The target is a bacterial DUF2442 domain-containing protein.

Target sequence: MEKVIKVVPKEDFRLLITFNTGETKLFDARSYLEKGVFTKLKQPELFRQAYVAFDTVCWPGELDIAPETLYDASVPLSVCEDPPEYKSG

Starting nanobody, numbered sequentially along the chain: QLQLQESGPGLVKPSETLSLTCTVSGGSVSSSNDYWGWIRQPPGKGLEWIGHIRSSGTASYNPSLENRVTISVDTSKNQFSLKLSSVTAADTAVYYCARSHYQRHGVLYRFVRGQGTLVTVSS

Structure prediction before any mutation:
Amino acid sequence: MEKVIKVVPKEDFRLLITFNTGETKLFDARSYLEKGVFTKLKQPELFRQAYVAFDTVCWPGELDIAPETLYDASVPLSVCEDPPEYKSG
Amino acid sequence: QLQLQESGPGLVKPSETLSLTCTVSGGSVSSSNDYWGWIRQPPGKGLEWIGHIRSSGTASYNPSLENRVTISVDTSKNQFSLKLSSVTAADTAVYYCARSHYQRHGVLYRFVRGQGTLVTVSS
């Protein structure tokens, strides 16, 4: 069973996720931003508050995505470019 | 419907143990596929996962806290608890208890949390 152990929010609503398998994968959340309660995450300041809880990725406002969904929809970092993290001033 | 309520002292002295209890109503702490956990938010900072426990008694803790934290379940009172030892001012935060319900094929876990309780660490 896949478990999330680390999450790093990236630009363009992407997450760099490390799983308990040792794999690091890039998850593109954009397709989820059109779904009901997840439309709140179109605000980049909320999206970047992603954190690990309950073996998965959570956000403030009681939002989460199942770890199997994160694993299955993510691509291995070795086959894509690592996008930059959010920058401040 | 499921409700969670935090209880415990709002003021704890440095080096002592922070102790909180979460009372569960409208559900059972013995429910399979449920994670019973604690998160916190220090003033002006983001949410931080502390740890969780399953009905089996299996616990998982944030590595940054794991040497100071214990989460346990009391099924007779339908409660679960947090103990965080050797506290400092950095442990001042609003503490929330929470439940995440795992569904194998679900897009969303069913995340429910309490209203939160402020714990201040101060001499």
């Amino acid at each position: 069973m896949e478990k999330v152990i680390k999450v790093v929010p990236k630009e363009d609503f992407r997450l760099l996720i490390t799983f308990n398998t040792g794999e690091t994968k890039l998850f593109d959340a954009r397709s989820y931003l059109e779904k009901g309660v997840f439309t709140k995450l179109k605000q980049p300041e909320l999206f970047r508050q992603a954190y690990v809880a309950f073996d998965t990725v959570c956000w403030p406002g009681e939002l989460d995505i199942a770890p199997e969904t994160l694993y299955d929809a993510s691509v291995p970092l070795s086959v894509c470019e690592d996008p930059p993290e959010y920058k401040s001033g | 419907q499921l409700q969670l309520q935090e209880s415990g002292p709002g003021l704890v002295k440095p080096s002592e143990t922070l102790s909180l209890t979460c009372t569960v109503s409208g559900g059972s702490v013995s429910s399979s596929n449920d994670y019973w956990g604690w998160i916190r938010q220090p003033p002006g900072k983001g949410l931080e996962w502390i740890g969780h426990i399953r009905s089996s008694g299996t616990a998982s803790y944030n590595p940054s806290l794991e040497n100071r934290v214990t989460i346990s379940v009391d099924t007779s009172k339908n409660q679960f608890s947090l103990k965080l030892s050797s506290v400092t001012a950095a442990d001042t935060a609003v503490y929330y208890c929470a439940r995440s319900h795992y569904q194998r094929h679900g897009v969303l876990y069913r995340f429910v949390r309490g209203q939160g309780t402020l714990v201040t660490v101060s001499s």

All structures and binding effects here are computed, not measured, and may be mistaken.

## Round 1: G37H

Q: What happens when G37H puts a histidine in place of a glycine in the binder's CDR1?

A: The variant is predicted to bind worse, so the starting design remains the incumbent. Neither can be placed reliably on the target, which leaves no contacts to explain the difference.

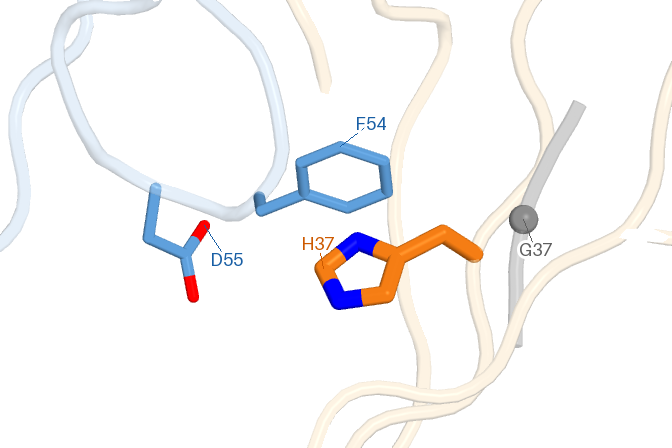
G37H is shown with the old residue in gray, the new one in orange, and target F54 and D55 in blue. Throughout, dashed lines are the polar contacts of just the one model drawn; the text follows the consensus of the predictions, so the two can differ.

## Round 2: G37D

Q: How does a smaller, negatively charged side chain, G37D, fare at the same position?

A: It too is predicted to bind worse, and glycine stays. The binding geometry is still uncertain, but two quite different residues faring poorly suggests that this position has little room for a side chain.

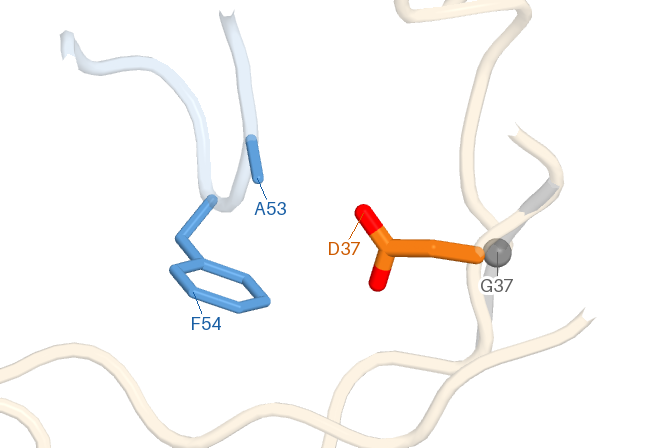
G37D is shown with target A53 and F54, the old binder laid onto the new pose.

## Round 3: R104L

Q: In the binder's CDR3, what comes of trading a positive charge for a hydrophobic side chain with R104L?

A: Predicted binding is worse, and R104 is kept. Neither version settles into a dependable position on the target, so the loss cannot be traced to a contact.

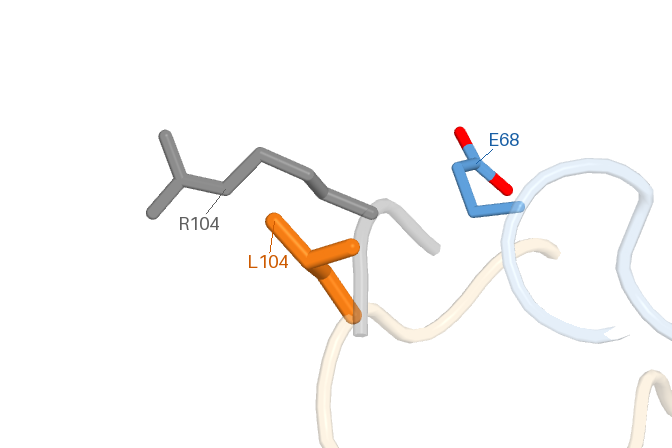
R104L is shown with target E68.

## Round 4: Y109S

Q: Y109S replaces a large aromatic residue in CDR3 with a small polar one. What is the effect?

A: This design is predicted to bind better and becomes the incumbent. Where the tyrosine version has no reliable placement, this one docks, with the backbone of binder S109 hydrogen bonding to target D64. A plausible reading is that removing the ring lets the loop approach closely enough to use its main chain.

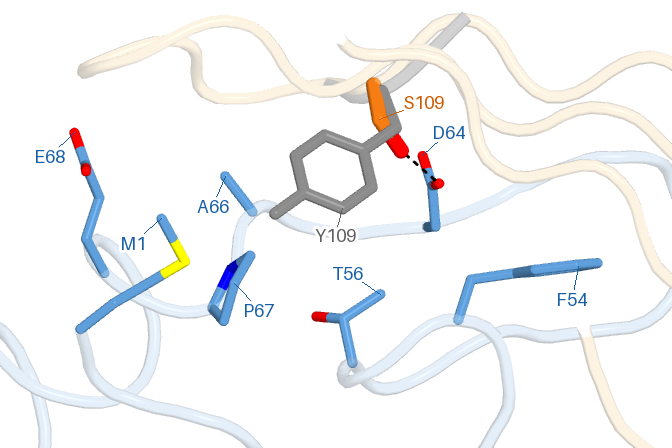
Y109S is shown with target residues including F54, T56, D64 and A66.

## Round 5: R110I

Q: Next door in CDR3, how does R110I, from long and charged to branched and nonpolar, compare?

A: It is predicted to bind far worse and is dropped. Binder R110 has no consistent contact with the target, yet with isoleucine the whole placement becomes uncertain. Direct contacts do not explain this; the arginine may help the loop hold its shape.

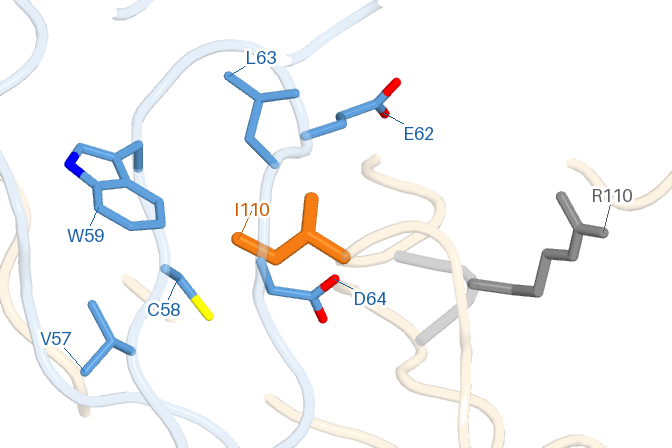
R110I is laid onto the earlier design's pose, with target residues including E62, L63 and D64.

## Round 6: G106V

Q: What does G106V do by giving a flexible CDR3 position a branched side chain?

A: The variant is predicted to bind better, so G106V joins Y109S in the incumbent. The glycine's backbone hydrogen bond to target T69 gives way to glancing contact with target A66 and T69. Elsewhere, binder framework residue R113 gains a salt bridge to target E62. Since valine itself touches so little, it may help by restricting the loop's shape.

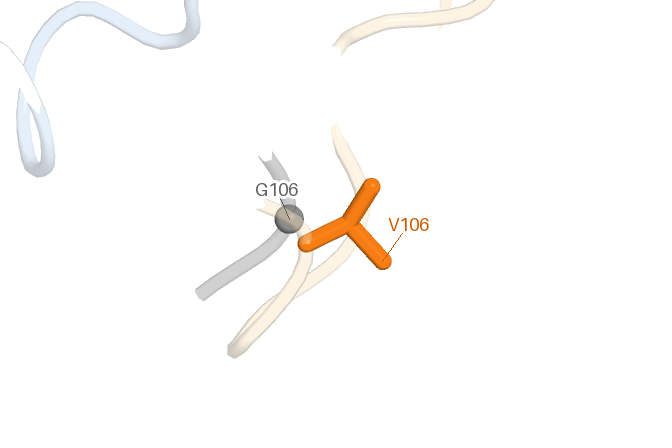
G106V is shown with no target residue close enough to be drawn.

## Round 7: R110I with V106

Q: With V106 now in the binder, how does R110I fare?

A: Again it is predicted to bind far worse, and arginine stays. Binder R110 only grazes target D64, whereas isoleucine rests against target E62 and L63. The added packing does not account for the result. Losing a positive charge near an acidic patch, or disturbing the loop, could explain both attempts.

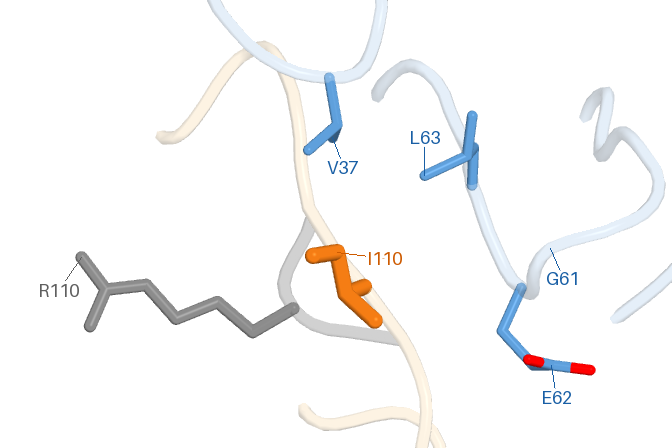
R110I is shown with target V37, G61, E62 and L63.

## Round 8: G37L

Q: Back in CDR1, what follows from the hydrophobic mutation G37L?

A: The prediction is far worse binding, so the incumbent stands. Binder G37 lies just within reach of target F54, and with leucine the complex has no dependable arrangement. Leucine often suits an aromatic neighbor, but here it may occupy space that the target's ring needs.

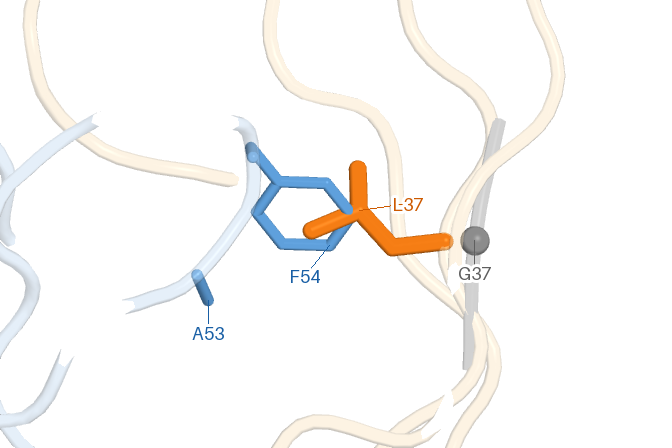
G37L is laid onto the earlier design's pose, with target A53 and F54.

## Round 9: Y35W

Q: Y35W exchanges one aromatic CDR1 residue for a larger one. How does the design respond?

A: It is predicted to bind far worse, and tyrosine is retained. Binder Y35 lies against target F54 and D55 and hydrogen bonds to D55, while the tryptophan variant cannot be placed with confidence. Tryptophan is wider and lacks the hydroxyl, so it probably cannot reproduce that fit.

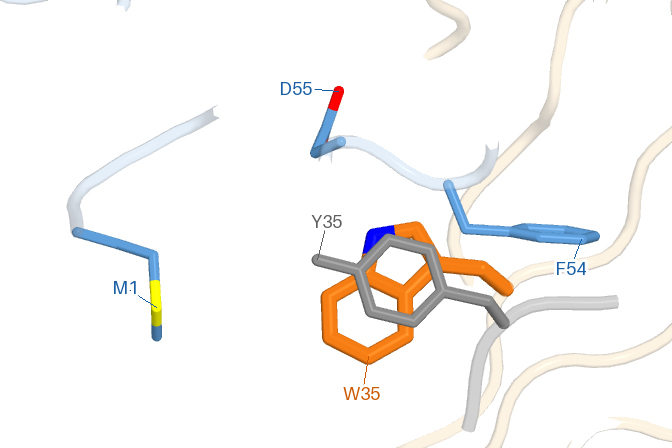
Y35W is shown with target M1, F54 and D55.

## Round 10: Y102N

Q: What happens when Y102N swaps a CDR3 tyrosine for a short amide?

A: The variant is predicted to bind far worse and is set aside. Binder Y102 hydrogen bonds to target E68, but asparagine finds no lasting partner. Binder Y35 also loses its packing and hydrogen bond with target D55, and binder I39 leaves target F54, while binder R104 comes against target M1. This wider rearrangement may matter more than the local bond.

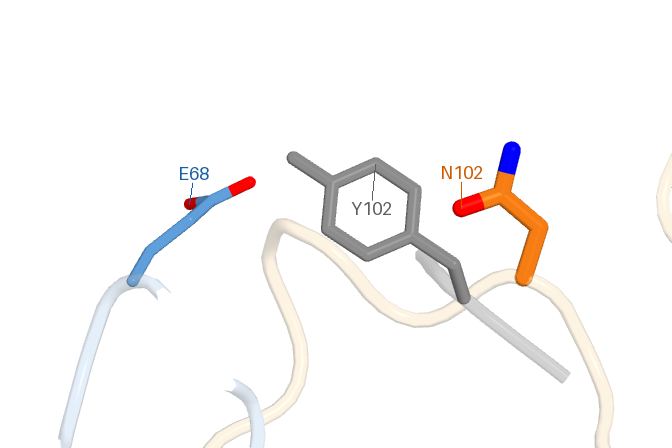
Y102N is shown with target E68.

## Round 11: Y35S

Q: Y35S keeps a hydroxyl at this CDR1 position but removes the ring. What is the result?

A: Predicted binding is worse, so Y35 stays. Serine still meets target F54 but no longer engages target D55, presumably because it is too short. Binder I39 shifts from target F54 to Y51, and binder R110 gains a backbone hydrogen bond to target D64 and packing against target A66. Meanwhile, binder S109 loses a hydrogen bond to D64, and binder R113 its salt bridge to target E62.

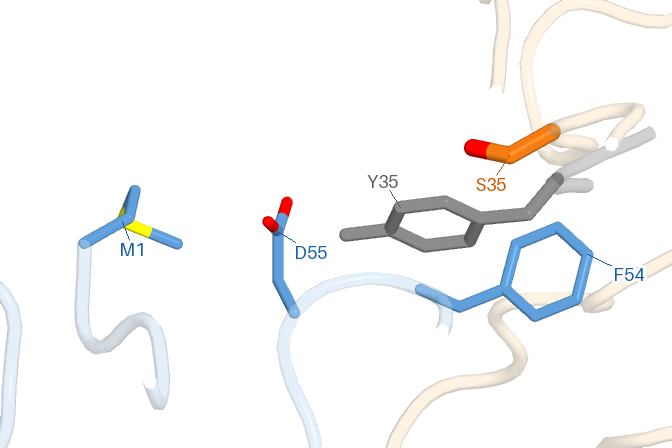
Y35S is shown with target M1, F54 and D55.

## Round 12: G37I

Q: How does G37I, which branches close to the backbone, behave in CDR1?

A: It is predicted to bind far worse, and glycine is kept. The light contact between binder G37 and target F54 gives way to an uncertain complex. Histidine, aspartate, leucine and isoleucine all lose to glycine, which points to limited space or a backbone preference more than to polarity.

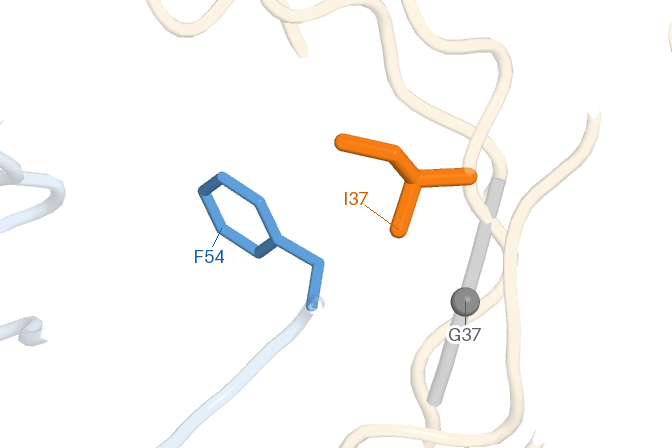
G37I is shown with target F54.

## Round 13: L108V

Q: What does trimming a hydrophobic CDR3 side chain with L108V do?

A: The variant is predicted to bind about the same, and the incumbent keeps leucine. Binder L108 sits against target F38, which valine only brushes. Binder S109 gains packing against target D64, while binder V107 loses its main-chain hydrogen bond with target A66. These changes may roughly offset one another.

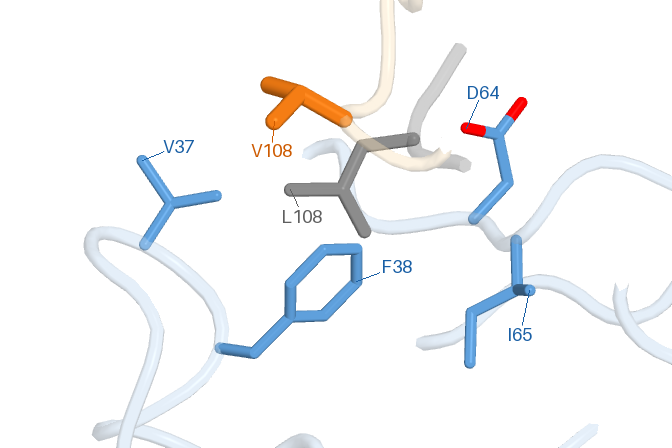
L108V is shown with target V37, F38, D64 and I65.

## Round 14: F111R

Q: F111R replaces an aromatic ring in CDR3 with a positively charged side chain. How does it compare?

A: It is predicted to bind worse and is not carried forward. Binder F111 nestles against target F54, E62 and L63. Arginine contacts target F54, C58 and E62 and adds a salt bridge to target D64. The new charge pair apparently does not repay the loss of a flat, nonpolar ring.

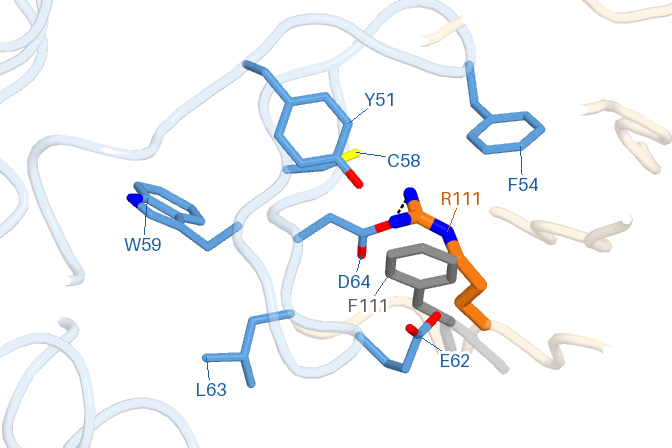
F111R is shown with target residues including F54, C58, E62, L63 and D64.

## Round 15: S100R

Q: What happens when S100R puts an arginine in place of a serine near the start of CDR3?

A: The design is predicted to bind far better, and S100R joins Y109S and G106V in the incumbent. Serine simply rests against target F54. Arginine lies along target F54 and T56, hydrogen bonds to the F54 backbone and forms a salt bridge with target D64, though binder I39 loses its contact with F54. The likely advantage is that one long side chain supplies packing and charge pairing while the binder keeps its F111 ring.

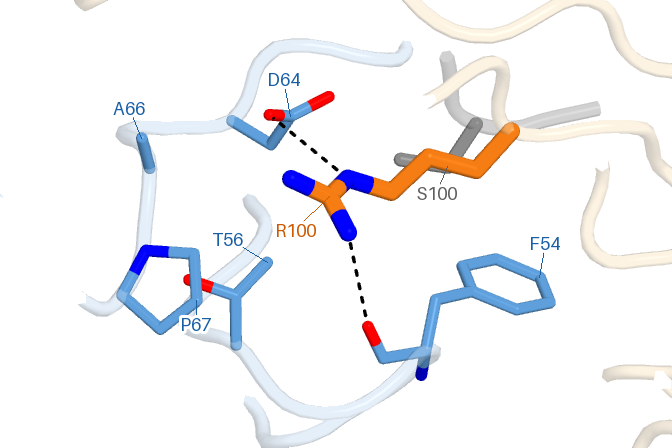
S100R is shown with target F54, T56, D64, A66 and P67.

## Round 16: F111D

Q: How does the new incumbent respond to a short, acidic residue in CDR3, F111D?

A: The variant is predicted to bind far worse, so phenylalanine remains. Aspartate preserves the packing and main-chain hydrogen bond with target E62 but gives up target F54 and C58. It also brings negative charge close to target D64, to which binder S109 loses a hydrogen bond. Lost packing and repulsion probably both contribute.

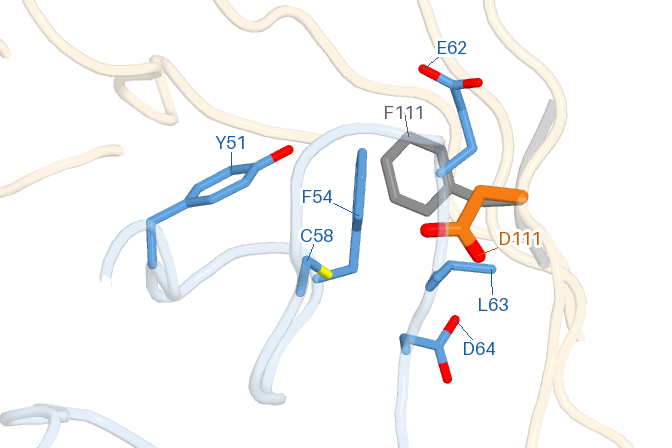
F111D is shown with target residues including F54, C58, E62 and D64.

## Round 17: Y102D

Q: What does aspartate do elsewhere in CDR3, as Y102D?

A: Predicted binding is essentially unchanged, and the incumbent stands. Tyrosine's hydrogen bond to target E68 is replaced by a like charge near that residue. Binder R100 gains packing against target D64 but loses its hydrogen bond to the backbone of target F54. These contacts do not explain why aspartate is tolerated when asparagine is not. R100 may now steady the interface, but the two mutations are made in different backgrounds, so this remains a guess.

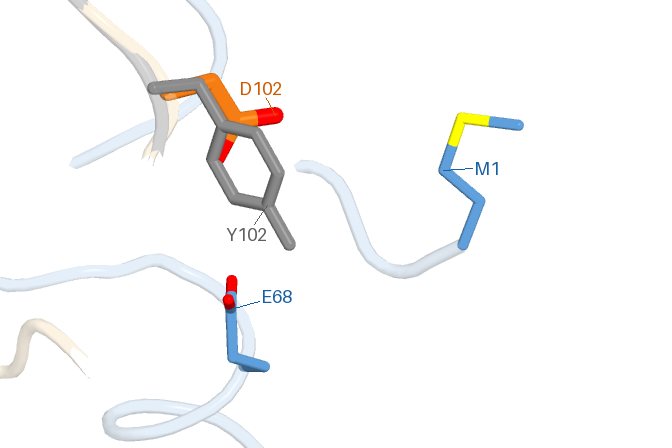
Y102D is shown with target M1 and E68.

## Round 18: F111V

Q: F111V keeps this CDR3 position nonpolar but makes it smaller. What follows?

A: It is predicted to bind far worse, and F111 is kept. Valine retains contact with target F54 and E62, including the main-chain hydrogen bond to E62, but falls short of target C58. Binder L108 also loses its packing against target Y32. Hydrophobicity alone seems insufficient without the ring's size and shape.

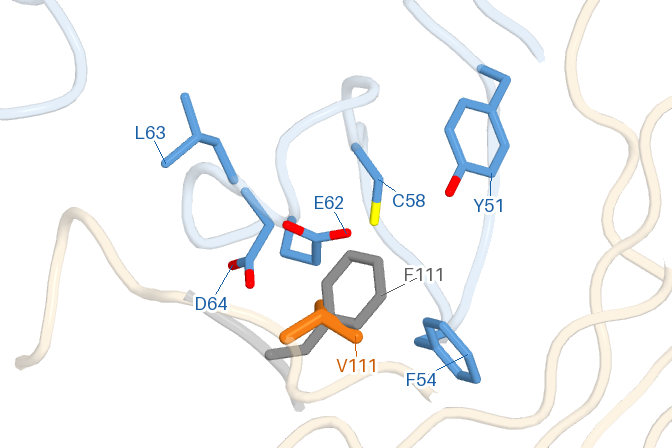
F111V is shown with target residues including F54, C58, E62 and L63.

## What the predictions favor

The best design carries S100R, G106V and Y109S. It is predicted to bind far better than the start, and its interface is modelled with confidence.

Final sequence: QLQLQESGPGLVKPSETLSLTCTVSGGSVSSSNDYWGWIRQPPGKGLEWIGHIRSSGTASYNPSLENRVTISVDTSKNQFSLKLSSVTAADTAVYYCARRHYQRHVVLSRFVRGQGTLVTVSS

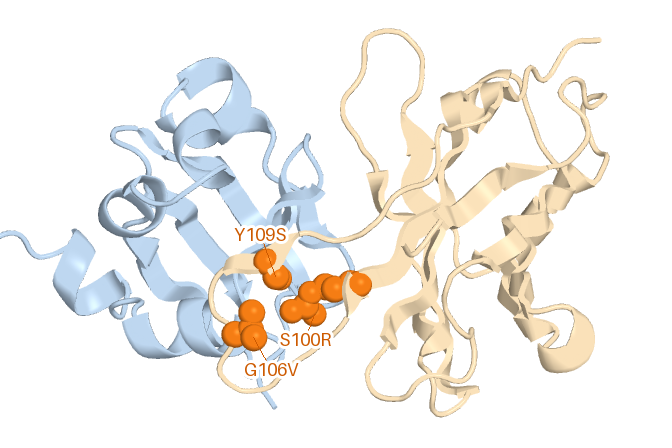
The final complex shows the target in pale blue and the binder in pale orange, with side chains that differ from the start as orange spheres.

The predictions favor a binder that surrounds target F54 and pairs with the acidic residues nearby. On the binder, that means arginine at 100 to reach both F54 and target D64, phenylalanine at 111 to cover F54 and target C58, and tyrosine at 35 to combine packing with a hydrogen bond to target D55. Binder R54 and R113 add salt bridges to target D55 and E62 respectively, though neither is tested by mutation.

They also favor a CDR3 that lies close along the target, with binder V107, S109 and F111 bonding backbone to backbone with target A66, D64 and E62. Serine is preferred to tyrosine at binder position 109, and valine to glycine at 106. Binder L108 meets target Y32, K35, F38 and I65, although valine fares similarly in an earlier background. Binder R110, which ends up against target V37 and L63, is strongly preferred to isoleucine.

The predictions argue against replacing binder G37, enlarging or shrinking Y35, or removing the ring of F111, even in exchange for a salt bridge. Binder position 102 is less clear, and tyrosine is the cautious choice there.